The starting design was a 66-residue minibinder against SoxY, a sulfur-carrier protein from Pseudomonadota.

Target sequence: MKAINRRQAFALGGGFVMLTLMPMAADAEVSNDAAKWIEKFTGGKQPVKGKIALDLPEIAENGNTVPLSLTVESPMTTESYVKEVMILADGNPNAGVATLMFTPVSGKAEASIRIRLAATQNVVAIAKMSDGALFTEQKTVKVTIGGCGG

Starting binder sequence: DDLSNYRLLAAITFYNMDKGEEQDITLPVKPDVNSDDPDAPYTILKVRVRSDEPGTNTFKFYVKAQ

In silico complex, binder last:
């Protein structure tokens, strides 16, 4: 016996409220904005593959808390270091996940964090070096249970 | 000690946090923060942070200079 009918919430005034709370322009624009984040970060320059070790599980059973570790090859001296690393998820509603800023005090451009992935997608890392050079790496993560807010 | 004794280690911006969401972060740090030796050893700093508000949150991490 089916006790709940999802059509009722859609057909009436609740439908109008749901549409206004989720602006159609925002939904359409949010679903694939990775290119916008990349352009802003790179200034239109093309990153080169290399320097980045991006450690993510091949399969994440819970997309709400996916471990991410990264290391970027660099001396981490005042004259040569990793300035910023941007993390993007190309299948989330918003592609921007995190930006990491390092200083030579770090000794190693390395970090571990947790991220949210809404669905199976690519996670992209772009590193900006102190001299302006750009490097990139990506990994595909299969997601069994999608994370919200991602 | 005042803020002049601290060096910025790193900063992390998370763009889509829930209010009160926690992150467990690890970051390497040189025992001698003034060393410019690329082969200097490092230790691992483990830090838990919590967001004060939904959305974009930036956390800055400092270490004391000698």
């Amino acid at each position: 016996m089916k006790a709940i009918n999802r059509r009722q919430a859609f057909a009436l005034g609740g439908g109008f409220v749901m549409l206004t709370l989720m602006p159609m322009a925002a939904d359409a624009e949010v679903s694939n904005d990775a290119a916008k984040w990349i352009e802003k970060f790179t200034g239109g320059k093309q990153p080169v593959k290399g320097k980045i070790a991006l450690d993510l599980p091949e399969i994440a059973e819970n997309g709400n808390t996916v471990p991410l570790s990264l290391t970027v090859e660099s001396p981490m001296t005042t004259e040569s270091y990793v300035k910023e690393v941007m993390i993007l998820a190309d299948g989330n509603p918003n592609a921007g996940v995190a930006t990491l800023m390092f200083t030579p005090v770090s000794g190693k451009a390395e970090a571990s964090i947790r991220i949210r992935l809404a669905a199976t997608q690519n996670v992209v890392a772009i590193a900006k070096m102190s001299d302006g050079a750009l490097f990139t790496e990506q990994k595909t993560v299969k997601v069994t249970i999608g994370g919200c807010g991602g | 000690d005042d803020l002049s004794n601290y060096r910025l280690l790193a900063a992390i911006t998370f763009y889509n946090m829930d209010k009160g969401e926690e992150q467990d972060i690890t970051l390497p740090v040189k025992p001698d923060v003034n060393s410019d030796d690329p082969d200097a050893p490092y230790t691992i700093l483990k830090v838990r942070v919590r967001s004060d508000e939904p959305g974009t949150n930036t956390f800055k991490f400092y270490v004391k200079a000698q």

All structures and binding outcomes were computed by a model, not measured.

The binder's first strand paired with the target's backbone, with L9, A11, T13 and the adjoining loop residue Y15 hydrogen-bonded to target T103, M101, T99 and V97, respectively. Its second strand ran beside target E110 to R114. At one end of the interface, binder D18 and E21 formed salt bridges with target R116. At the other, binder R7, L9, K30 and V33 gathered around target V105, while binder D36 and P38 reached the target's P75 to T78 loop.

## Trial 1

With A10M+A11I+T13S+Q23R, predicted binding was essentially unchanged. The longer M10 reached target L100 and F102, and I11 and S13 preserved the strand pairing, which uses main-chain atoms. R23 kept the hydrogen bond to the target's R114 backbone but brought positive charge near target R116. Gains and costs may have cancelled, and the starting design remained the current lead.

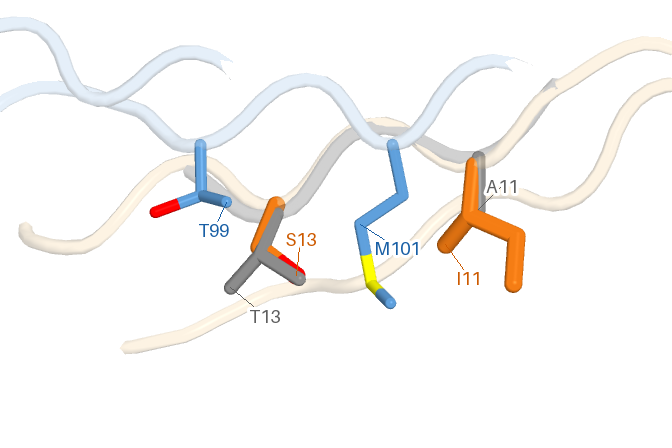
Binder A11I+T13S beside target T99 and M101, with old side chains in gray, new ones in orange and target residues in blue. Only one of the repeated predictions is pictured each time, with dashes for its possible hydrogen bonds; the description keeps to bonds found in a majority of the models.

## Trial 2

A10P+F14Y+V29L+D36A was predicted to bind far more weakly. The binder shifted, and its L9 lost backbone pairing with target T103. Proline lacks an amide hydrogen and fits strands poorly, so P10 may have disturbed its neighbour. However, Y14 also lost the phenylalanine's contact with target I113, A36 gave up the hydrogen bonds to target T78, and L29 made no lasting contact, so no single cause could be assigned.

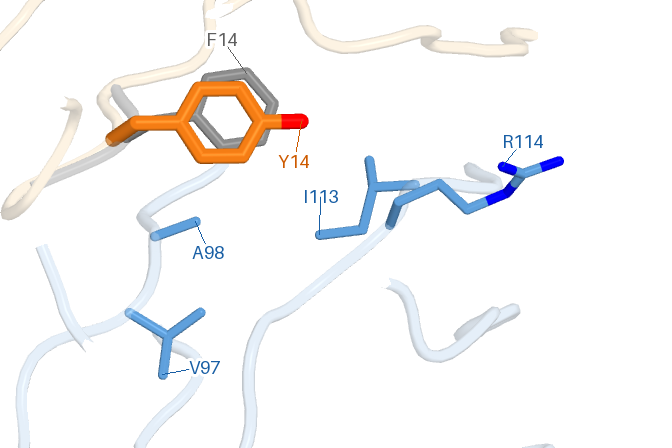
Binder F14Y with target V97, A98, I113 and R114.

## Trial 3

The modelled interface improved with P28S, which became the current lead. In the second strand, proline had simply rested against target K108 and E110. Serine, which offers both a backbone NH and a hydroxyl, kept those contacts and added hydrogen bonds to the backbone of target G107 and K108. Nearby, binder K30 gained a hydrogen bond to the target's M76 backbone. Better polar contact with these target loops plausibly explained the gain.

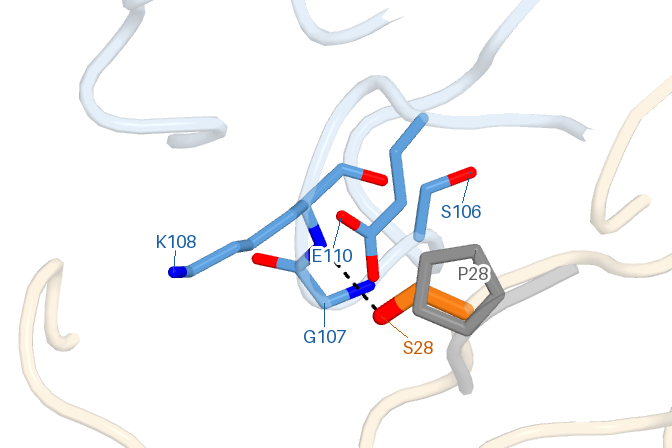
Binder P28S with target S106, G107, K108 and E110.

## Trial 4

V29A ranked level with the current lead and was not kept. Valine and alanine alike only grazed target V105, S106 and G107, suggesting that the larger side chain contributed little. Binder S28 and K30 lost some packing without evident cost.

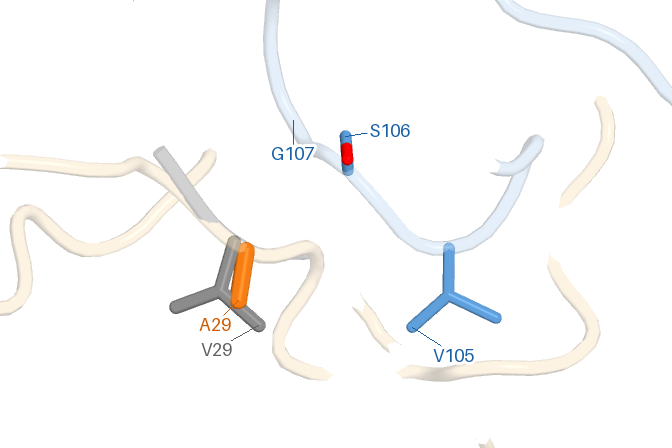
Binder V29A with target V105, S106 and G107.

## Trial 5

The modelled interface deteriorated sharply with A10V+I12K+T13L+T26L. V10 and L13 gained packing against target F102 and M101, respectively. However, K12 placed a charged side chain against hydrophobic target L100, where isoleucine had been, and L26 lost threonine's backbone pairing with target S112. Binder L27 also left target A111. Poorly accommodated charge and a loosened second strand were both plausible causes.

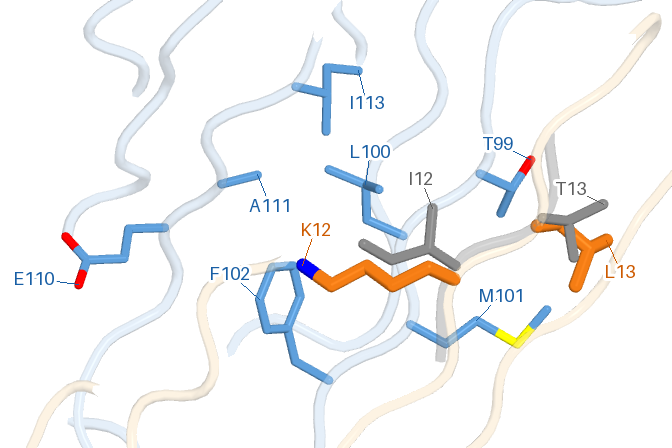
Binder I12K+T13L with target T99, L100, M101, F102, E110, A111 and I113.

## Trial 6

R7H+L8I+Y15D+V33F ranked lower than the current lead. H7 only brushed target V105, against which arginine had packed, while F33 maintained contact there. I8 lost leucine's packing against target T103. D15 stayed paired with target V97 and hydrogen-bonded to the A98 backbone, but gave up tyrosine's contacts with T99. Packing thus thinned at both ends of the first strand, which may account for the decline.

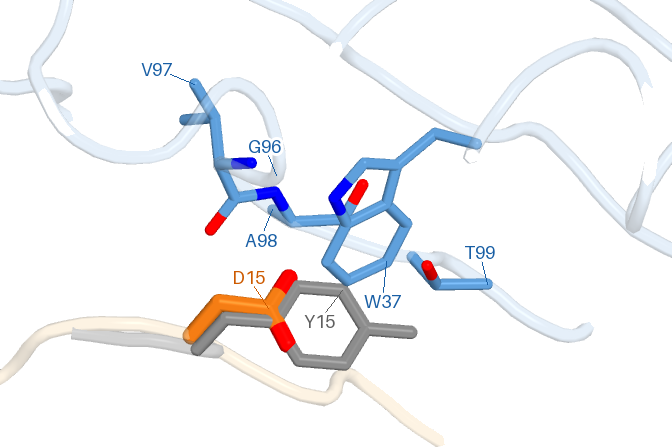
Binder Y15D with target W37, G96, V97, A98 and T99.

## Trial 7

Y15D alone left predicted binding about the same and was not carried forward. Aspartate still touched target W37, G96 and V97 and kept the backbone pairing with V97, although its contacts with A98 and T99 were gone. The aromatic ring therefore appeared dispensable. The decline in trial 6 probably arose from the other mutations or from the combination.

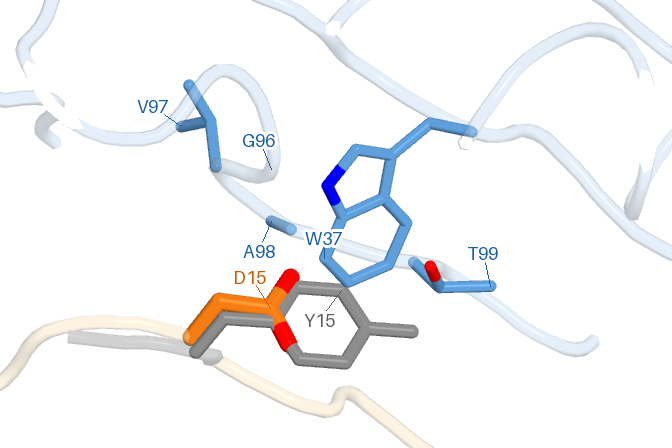
Binder Y15D with target W37, G96, V97, A98 and T99.

## Trial 8

Binding was predicted to weaken with R7K+A10G+S28N+K30A. N28 lost serine's hydrogen bonds to target G107 and K108. A30 paired with the backbone of target V105 and S106, but lacked lysine's packing and its bonds to M76 and P104. K7 still lay against target V105, while G10 made only marginal contact and may have made the strand more flexible. The losses at binder positions 28 and 30 offered a likely, though unisolated, explanation.

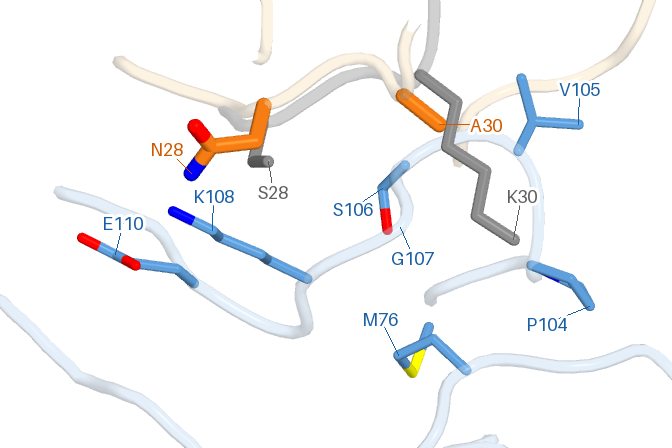
Binder S28N+K30A with target M76, P104, V105, S106, G107, K108 and E110.

## Trial 9

N5D+L8F+S28P+E53D made no appreciable difference to the ranking, and the current lead stood. Binder positions 5 and 53 lay off the interface, and F8 reproduced leucine's contacts with target T103. Restoring proline removed the hydrogen bonds to target G107 and K108, yet the expected penalty did not appear. New hydrogen bonds from binder T26 to target S112 and from binder N16 to target R116 may have compensated.

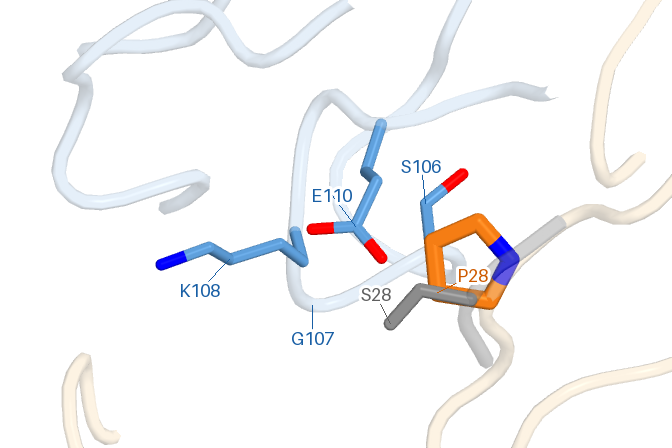
Binder S28P with target S106, G107, K108 and E110.

## Trial 10

A11S+D18A+T26E+P38D was predicted to bind more weakly. S11 and E26 retained their backbone pairing with target M101 and S112, respectively. In the binder's loops, A18 could not form the salt bridge with target R116, and D38 lost proline's packing against target P75 and T77. Binder S28 also lost hydrogen bonds to target G107 and K108. These peripheral losses may have added up despite the retained pairing.

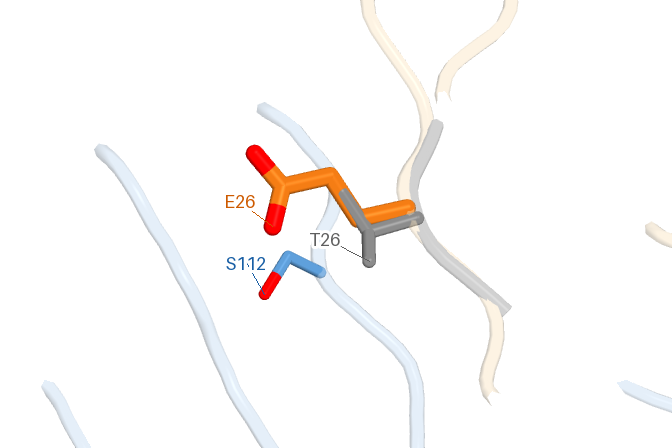
Binder T26E with target S112.

## Trial 11

The modelled interface neither improved nor deteriorated with N16D, which was not adopted. In the current lead, this loop asparagine sat at the fringe of target R116 and G149. Aspartate could in principle attract the arginine, but it too made only glancing contact and formed no salt bridge.

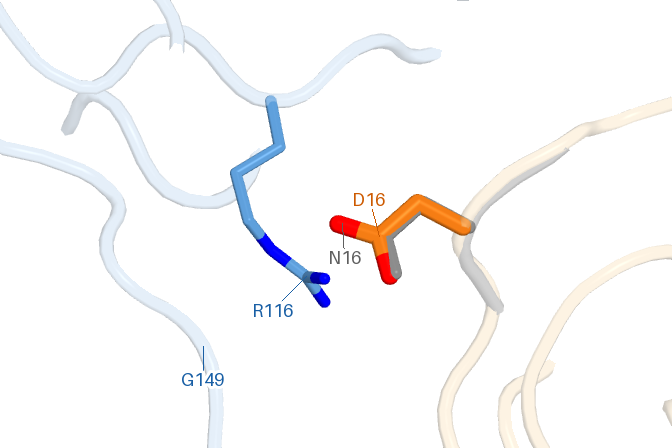
Binder N16D with target R116 and G149.

## Trial 12

The variant L9Y+Y15M+Q23G+T26R ranked lower. Y9 kept its hydrogen bonds but no longer packed against target S106, and neighbouring binder L8 lost its hold on target T103. G23 abandoned glutamine's contacts with target R114, and glycine also tends to destabilise strands. M15 and R26 preserved their backbone pairing with target V97 and S112, respectively. The changes at binder positions 9 and 23 were reasonable suspects, but neither was tested alone.

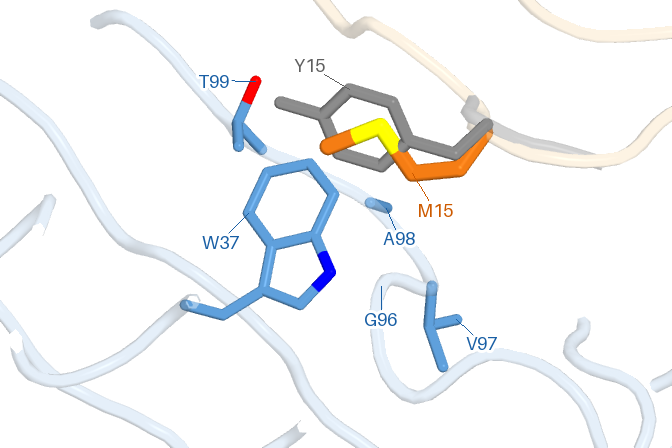
Binder Y15M with target W37, G96, V97, A98 and T99.

## Trial 13

For E21W, predicted binding held steady, and the current lead was retained. Replacing the second-strand glutamate removed its salt bridge with target R116, and tryptophan merely skimmed target R114. Binder I25 gained packing against target I113, and binder T26 added hydrogen bonds to target S112. Either these offset the loss, or the salt bridge mattered little while binder D18 remained available to R116.

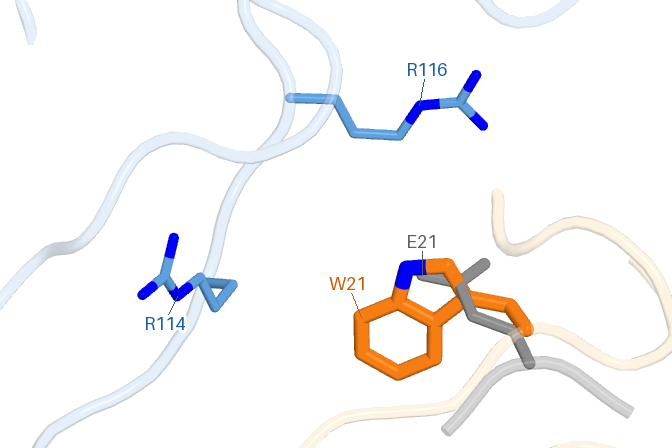
Binder E21W with target R114 and R116.

## Trial 14

Y15M on its own ranked alongside the current lead and did not replace it. Methionine covered target W37, G96, V97 and A98 and kept the backbone pairing with V97, but lost contact with T99. Together with Y15D, this suggested that the main chain mattered more here than the side chain. It also made Y15M unlikely to be the sole cause of the decline in trial 12.

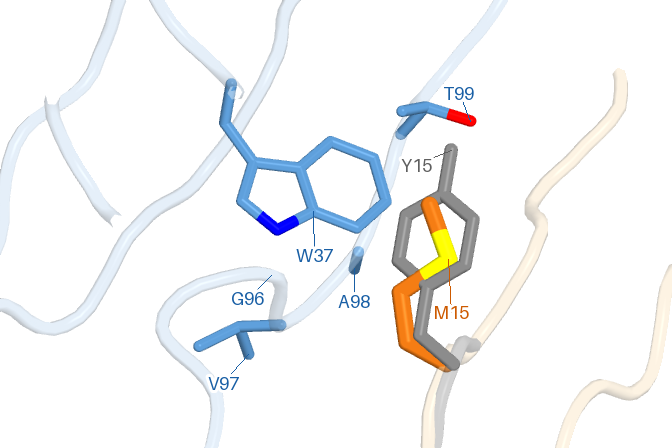
Binder Y15M with target W37, G96, V97, A98 and T99.

## Trial 15

L8F+V29A+Y42K+S51A was predicted to bind more tightly and became the current lead. A29 formed a backbone hydrogen bond with target S106, which valine had only grazed. Binder S28 exchanged its bonds to target G107 and K108 for one to E110. K42 touched target G107 but lost tyrosine's contacts with K108, F8 engaged target T103 as leucine had, and A51 lay away from the target.

A closer backbone fit near target S106 may have helped. However, V29A alone had been neutral and L8F had appeared in a neutral set, so no single mutation could be credited.

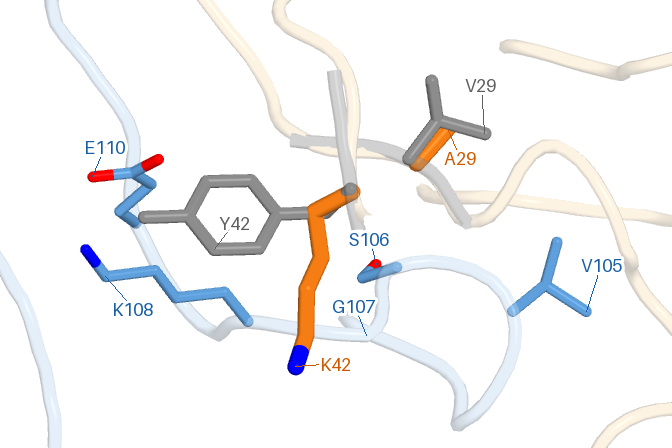
Binder V29A+Y42K with target V105, S106, G107, K108 and E110.

## Trial 16

Adding V63Y left the ranking much as it was, and the mutation was not kept. From the fourth strand, tyrosine reached far enough to lie against target V105, which valine had scarcely contacted. Binder K30 lost its own packing against V105, so one contact may simply have replaced another.

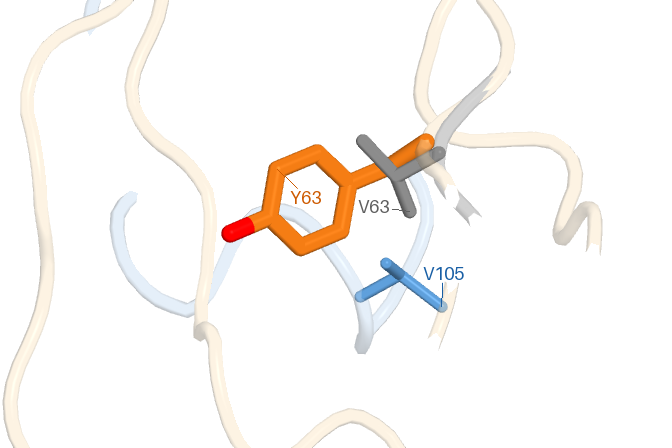
Binder V63Y with target V105.

## Final design

The best design came from trial 15 and carried L8F+P28S+V29A+Y42K+S51A. It ranked far higher than the starting design, and its interface was predicted with confidence.

Final binder sequence: DDLSNYRFLAAITFYNMDKGEEQDITLSAKPDVNSDDPDAPKTILKVRVRADEPGTNTFKFYVKAQ

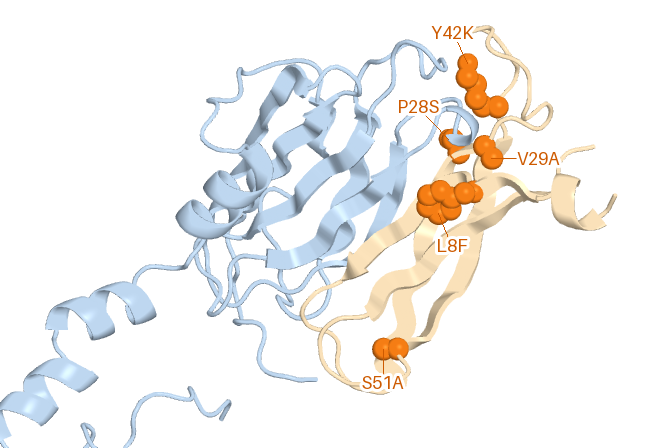
The whole final complex, with the target in pale blue, the binder in pale orange and side chains that differ from the start as orange spheres.

## What the predictions favor

The predictions favored a binder that paired with the target's backbone along two strands: binder positions 9, 11, 13 and 15 with target T103, M101, T99 and V97, and positions 26 and 29 with target S112 and S106. Side chains at 11, 13 and 15 tolerated change. The best design kept hydrophobic L9, I12 and F14 against target V105, L100 and A98/I113, respectively.

Near the target's P104 to E110 segment, the predictions favored a small hydrogen-bonding residue at binder position 28, where serine gave the only isolated gain. Alanine at 29 was part of an improved combination, and the long lysine at 30 supplied both packing and polar contact. Binder D18, Q23, D36 and P38 also appeared worth keeping, for their contacts with target R116, R114, T78 and P75, respectively.

Changes to avoid, on evidence from combined mutations only, included proline within the first strand, charge against target L100, glycine in either pairing strand, and replacement of binder T26 or K30. Extra bulk beside target V105 and a marginal acid near target R116 brought no predicted benefit.